Shaping a minibinder against a Sphingomonas DUF982 protein

The target was a DUF982 domain-containing protein from Sphingomonas, possibly a single domain of the full protein. Its site spanned helices and adjoining loops, with nonpolar side chains lying among polar and charged ones.

Target sequence: MSIAEKAKKTVLSIEIPRDELACRLAEASMGVKRPVGATVSQAFAQMAIIDPGQPDRWRAAADAAVLYFHQCLNAARQPS

Starting binder, 72 residues: SSAAASGNNSPAALRRLIKMLKRNIKIVKKVIKKIKKEIKEVGSKKRLAELKWLLGLYKKGLNQQQYRLERA

The two are predicted to dock like this:
Amino acid sequence: MSIAEKAKKTVLSIEIPRDELACRLAEASMGVKRPVGATVSQAFAQMAIIDPGQPDRWRAAADAAVLYFHQCLNAARQPS
Amino acid sequence: SSAAASGNNSPAALRRLIKMLKRNIKIVKKVIKKIKKEIKEVGSKKRLAELKWLLGLYKKGLNQQQYRLERA
Repeated sequence: MSIAEKAKKTVLSIEIPRDELACRLAEASMGVKRPVGATVSQAFAQMAIIDPGQPDRWRAAADAAVLYFHQCLNAARQPS
Repeated sequence: SSAAASGNNSPAALRRLIKMLKRNIKIVKKVIKKIKKEIKEVGSKKRLAELKWLLGLYKKGLNQQQYRLERA
């Protein structure tokens, strides 16, 4: 197995925490971080009170980001 | 005759949706103003961080309500 194939296999095995990514995307969009000590579950609970559909929209954004990241990795493996 | 309008996408249902969205926008704008005032008066870093987070949430909620109203 080549070094490049080994590196891709390692990256593909990394578990990306969906809700953490979703919450970090929301933080980036708002320009603020959740309070110190707040869990993602607590942050999403507050978000859902104000806008019940918003946590799932951020989760969908996280899914799209992961899919795009995997697509970029696959393209980088293709010869020339 | 006294027929009631009902059904998906009826004019009466659309008018009720628009009225609800306008009310929600008004309420959310008032909450945003209150949070901004509290930020000016806050003395602790912890409470400031909580208020900035809440402000971000309400601003996103406002944008969603305004988007829905534009599409209604």

All structures and binding changes described here were computed, and none was observed in an experiment. Each new design was made from the working design, the best one so far, and compared with it. At first this was the starting binder, which the model could not place on the target with confidence.

The first design, E50Y/W53E/K60E, ranked worse than the start. These mutations in the binder's third helix added an aromatic ring at 50, replaced one with an acid at 53 and reversed the charge at 60. Neither binder had a reliable pose, so contacts could not explain the result.

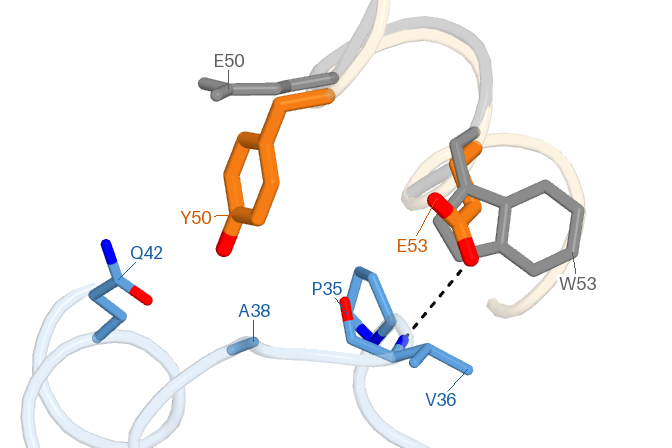
W53E/E50Y near target P35, V36, A38 and Q42, with the old binder laid onto the new pose, old side chains in gray, new ones in orange and target residues in blue. Throughout, dashed lines are the polar contacts of just the one model drawn; the text counts only contacts that most of the models share.

L57F/K60E also ranked worse. It put a bulkier, flatter side chain at binder position 57 and repeated the charge reversal at 60. The placement stayed uncertain, and although both designs so far shared K60E, neither tested it alone.

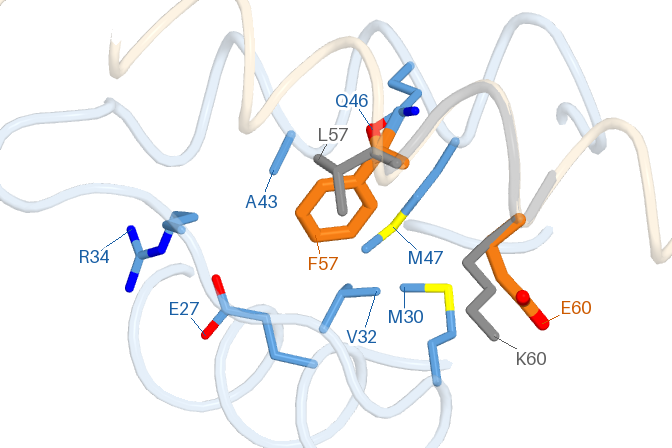
L57F/K60E near target M30, Q46 and M47, with the old binder laid onto the new pose.

With G56V/Y58N/Q64N, the binder was less likely to bind, by the model. The third helix gained a branched side chain, lost an aromatic ring and had an amide shortened. Valine and asparagine are both modest helix formers, but there was no dependable structure in which to look for a cause.

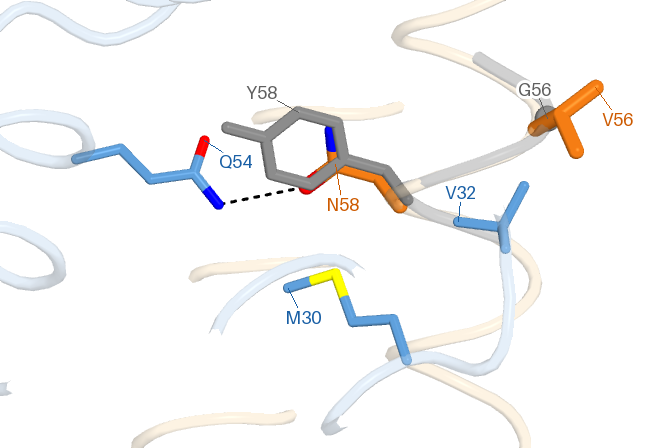
G56V/Y58N near target M30, V32 and Q54, with the old binder overlaid on the new pose.

A49L ranked worse as well. A larger hydrophobic side chain at this point on the third helix left the binder's position unresolved, and the starting sequence remained the working design.

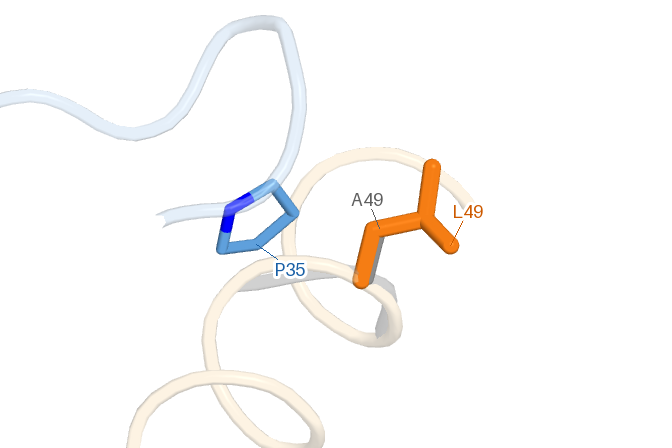
A49L near target P35, with the old binder laid onto the new pose.

L57I ranked better and became the working design. The model now settled on a pose, in which binder I57 rested against target M47 and I50 and made a backbone hydrogen bond to target Q54. Leucine and isoleucine have the same atoms, but isoleucine branches closer to the backbone, so the gain probably reflected a better shape for this nonpolar patch.

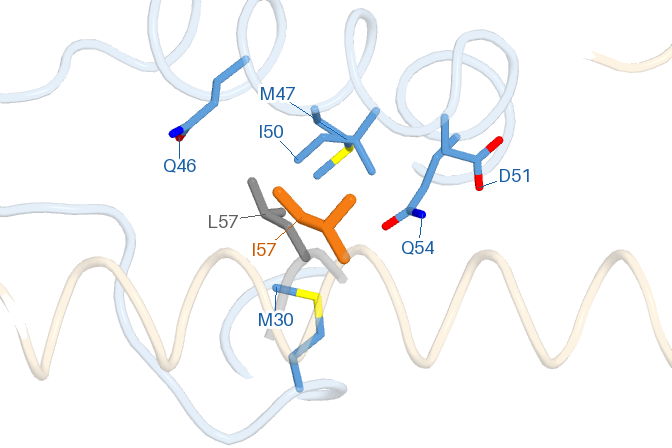
L57I among target M30, Q46, M47, I50, D51 and Q54.

Against this new working design, V28G/Q64M ranked far worse. Binder Q64 had leaned on target R57, while V28, in the binder's second helix, had no consistent target partner. With that valine side chain removed and the glutamine swapped for a nonpolar methionine, the pose became unreliable. The effects of the two mutations could not be separated.

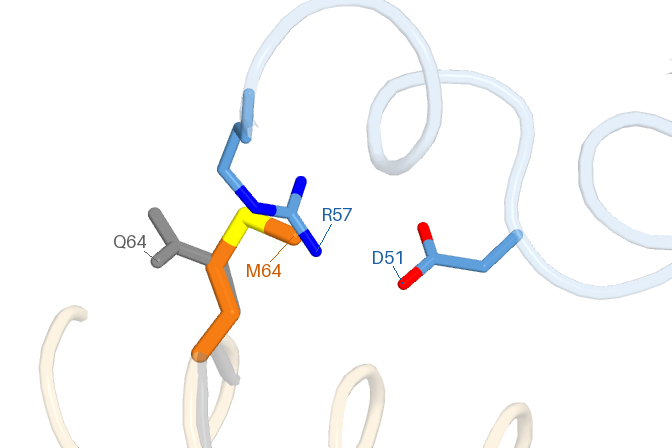
Q64M beside target D51 and R57, with the variant laid onto the earlier pose.

G56A was predicted to destabilize the complex. Binder G56 had only grazed target M30, and with alanine there the model lost confidence in the placement. Alanine usually suits a helix better than glycine, so one plausible reading is that this spot had little room even for a methyl group.

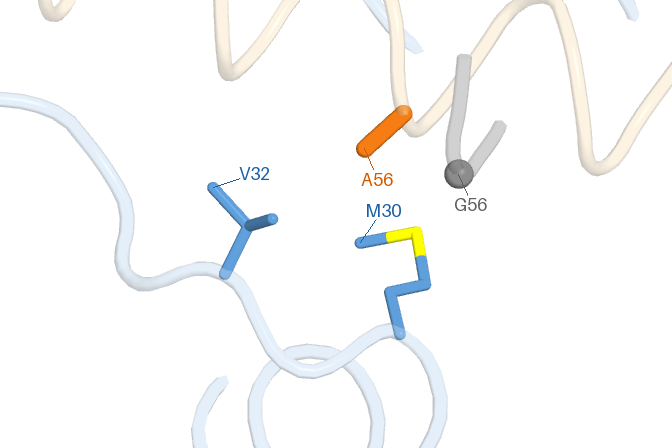
G56A beside target M30 and V32.

I57L/G61N/Q64L left the binder far less likely to bind, by the model, and without a clear pose. It undid the isoleucine that had met target M47 and I50, and it replaced the glutamine beside target R57. It also added a side chain at binder G61, which had lightly brushed target D51, Q54 and R57. The reversion probably contributed, given the earlier comparison of leucine and isoleucine.

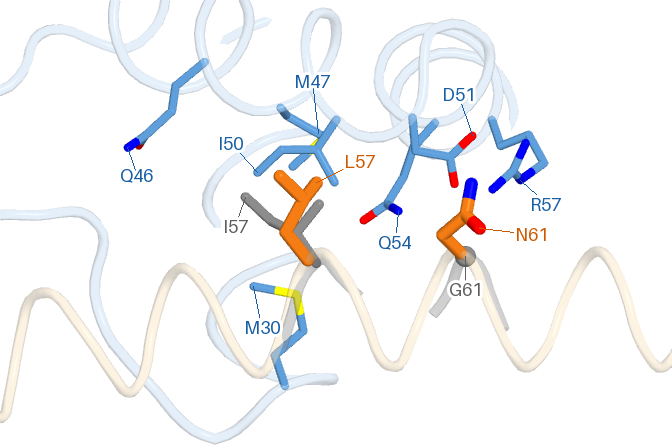
I57L/G61N near target M47, I50, D51, Q54 and R57, with the variant laid onto the earlier pose.

N24R/V28G/Q64M ranked far better, and all three mutations joined L57I in the working design. Binder N24 had made no lasting target contact, whereas R24 reached target P52. Binder G28 skimmed target I50, and binder M64 lay against target D51 and R57. Nearby, binder I57 traded target I50 for M30 and Q46, and binder W53 traded target K33 for C23.

This design differed from the earlier V28G/Q64M only by N24R, so the arginine made the difference in that background. Its length may have let the second helix reach the target, and its positive charge may have suited the region around target D51. Whether the other two mutations helped once R24 was present was not tested.

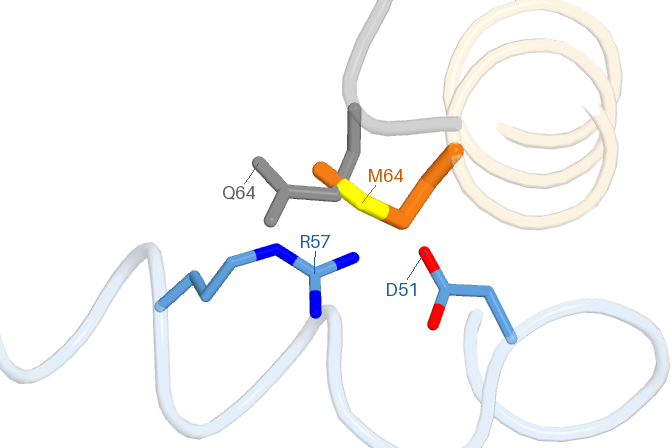
Q64M beside target D51 and R57.

R24V/E50W/G61Y was predicted to destabilize the complex greatly, and no trustworthy pose remained. It shortened the arginine that had reached target P52, put a large ring where binder E50 had met target P35, and put another where binder G61 had skimmed target I50, D51 and Q54. Lost reach and crowding were both possible causes.

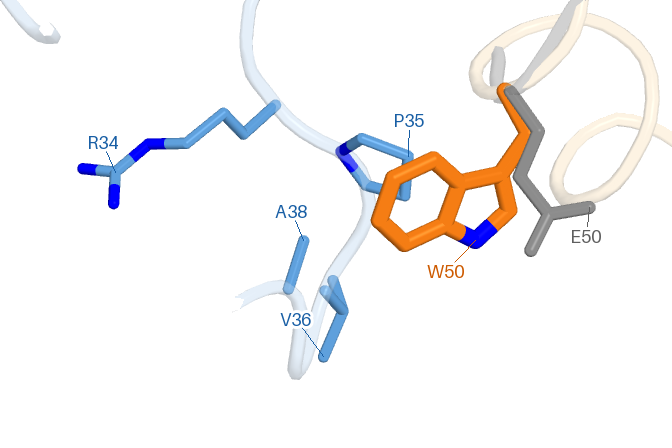
E50W near target R34, P35, V36 and A38, with the variant overlaid on the earlier pose.

R24G/Y58F/M64R ranked far worse. Binder G24 had no regular contact with the target, and binder F58 kept target I50 but not I49. Binder R64 sat close to target R57, bringing two positive charges together, while binder Q65 lost its hydrogen bond to target D51. Repulsion and thinner packing may both have mattered.

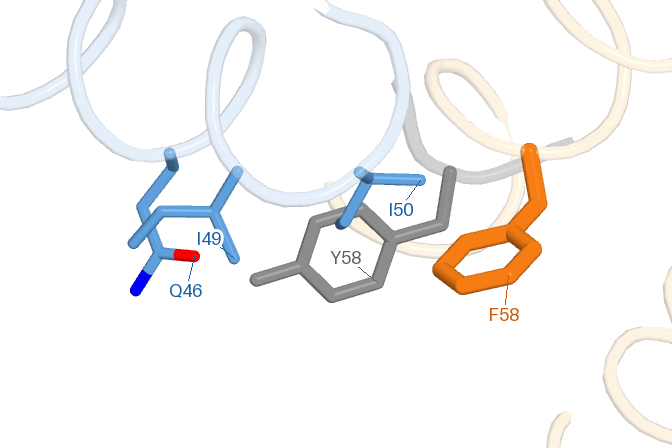
Y58F beside target Q46, I49 and I50.

By the model, E50R/L62I/Q65R was far less likely to bind. The binder took a different pose, with its residue 50 leaving target P35 for A38, T39, Q42 and A43 and hydrogen bonding to Q42. Binder position 62 lost its light touch on target I50, and binder R65 did not keep the glutamine's hydrogen bond to target D51. Offering that aspartate an opposite charge was not enough to produce a salt bridge.

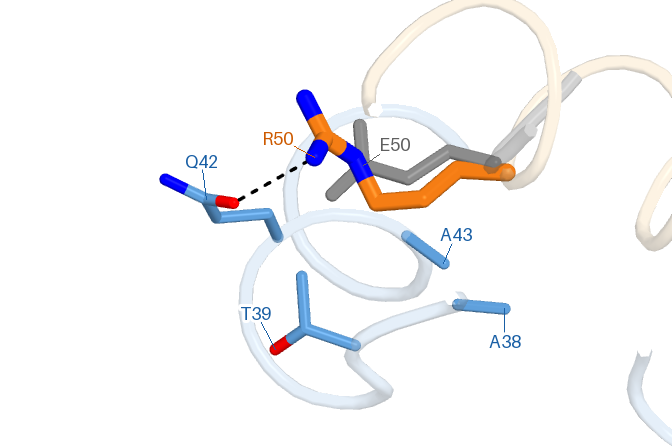
E50R among target A38, T39, Q42 and A43, with the old binder laid onto the new pose.

E50M, made alone, ranked far worse. Binder E50 had rested on target P35, and with methionine the model could no longer place the binder reliably. This showed that the glutamate mattered, though its contact did not explain why, since methionine can also sit comfortably against a proline.

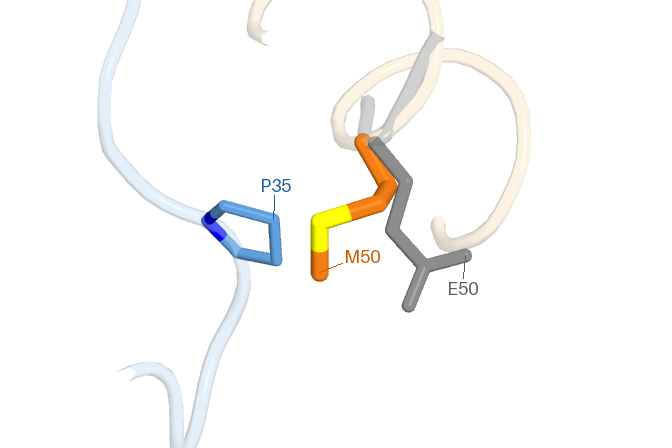
E50M beside target P35, with the variant laid onto the earlier pose.

A large destabilization was predicted for W53R/I57E/M64W, which had no dependable pose. Binder W53 had covered a broad surface including target M30, V32, P35, A43 and M47, and had hydrogen bonded to target Q46. Binder I57 had nestled against target M30, Q46 and M47. Burying charges on this largely nonpolar surface was probably costly, although the added bulk at binder position 64 could also have contributed.

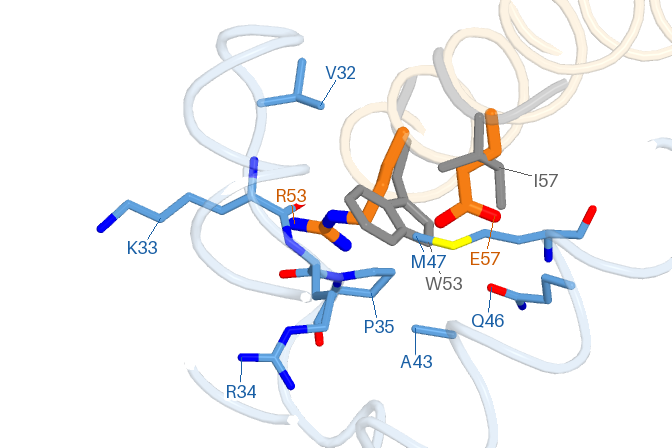
W53R/I57E near target V32, P35, A43, Q46 and M47, with the variant overlaid on the earlier pose.

I57L/G61A ranked far worse, though it kept a defined pose. Binder L57 still touched target M30 and picked up A43, but it lost target Q46, M47 and the backbone hydrogen bond to Q54. Binder A61 met target I50, while binder W53 slipped away from target C23, E27 and M30. This again fitted a preference for isoleucine at 57, without ruling out a cost from the methyl group at 61.

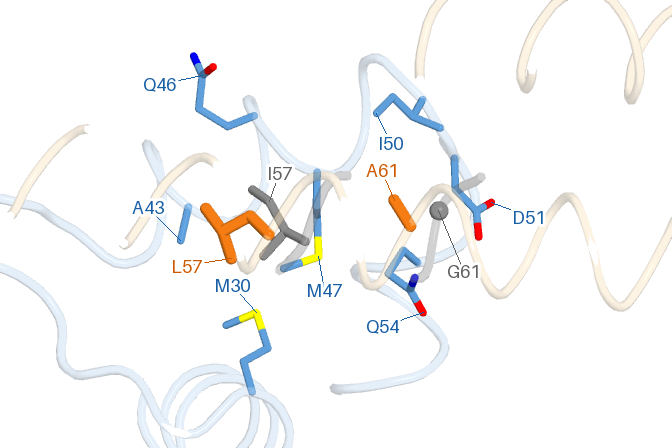
I57L/G61A among target M30, A43, Q46, M47, I50 and Q54.

With R24K/L54I/Y58W, binding was far less likely, by the model. Binder K24 only brushed target I50 and P52, and binder I54 made fainter contact with target Q46 than leucine had. Binder W58 retained target I49 and I50, but binder I57 lost its backbone hydrogen bond and binder K60 left target W58. Each mutation preserved the class of its side chain, which suggested that exact length and shape mattered too.

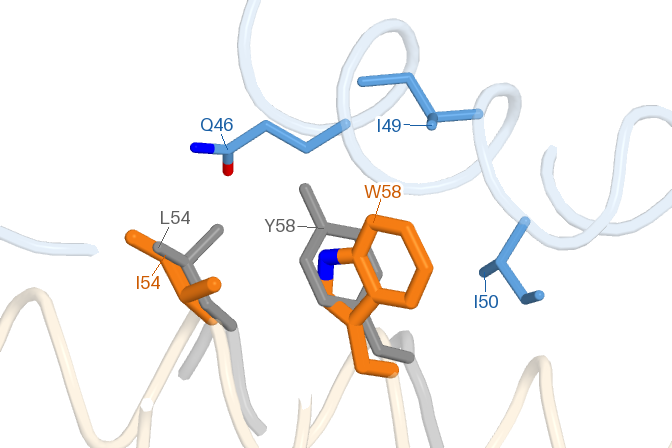
L54I/Y58W beside target Q46, I49 and I50.

I35V/K60F was predicted to stabilize the complex, and both mutations were kept. Binder K60 had hydrogen bonded to target S29 and lain against target M30 and W58. F60 gave up that bond, kept both neighbors and added target Q54. An aromatic ring plausibly suited the methionine and tryptophan better than a charged chain did. Binder position 35 had no persistent target contact before or after, but an indirect contribution remained possible. Elsewhere, binder R24 moved from target P52 to I50 and formed a salt bridge with target D51.

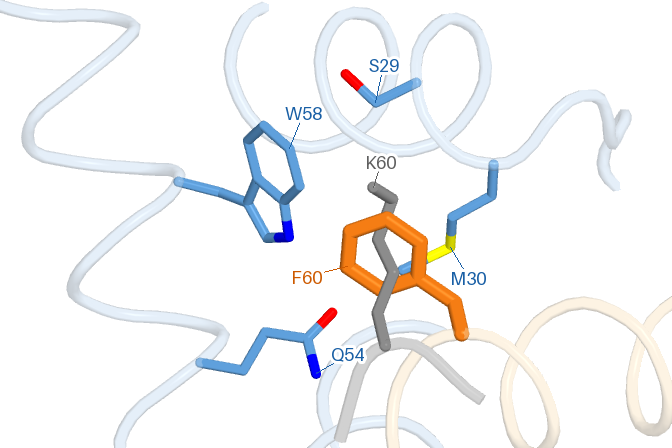
K60F among target S29, M30, Q54 and W58.

That design was the best overall. It carried N24R/V28G/I35V/L57I/K60F/Q64M, ranked far better than the start and had a confidently predicted interface.

Final sequence: SSAAASGNNSPAALRRLIKMLKRRIKIGKKVIKKVKKEIKEVGSKKRLAELKWLLGIYKFGLNMQQYRLERA

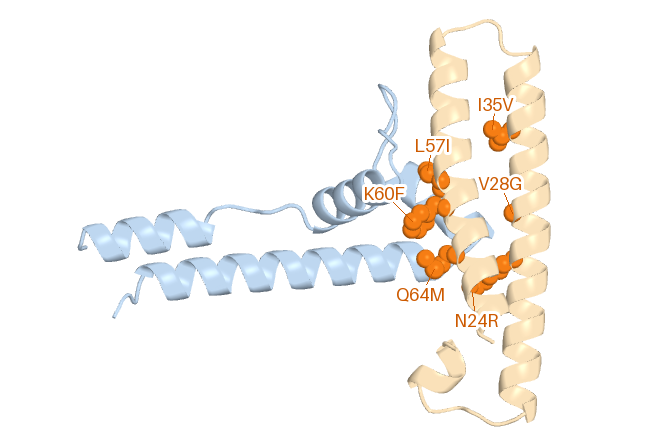
The whole final complex, with the target in pale blue, the binder in pale orange and side chains that differ from the start as orange spheres.

For this target, the predictions favored a binder helix with a closely fitted hydrophobic face. Binder W53 covered target V32, R34, P35, A38 and A43, and binder L54 and I57 met target Q46, with I57 also on target M47. Binder Y58 lay on target I49 and I50 and hydrogen bonded to Q46, while binder F60 faced target M30, Q54 and W58. Of these, only the preference for isoleucine over leucine at 57 was tested alone.

Around that face, the model favored particular polar residues on the binder: arginine at 24 for a salt bridge with target D51, glutamine at 65 for a hydrogen bond to the same aspartate, and glutamate at 50 beside target P35. It disfavored methionine at binder position 50 and alanine in place of G56. On the weaker evidence of combined mutations, it also argued against enlarging binder G61, shortening R24, putting charges at 53 and 57, or setting a positive charge at 64 next to target R57.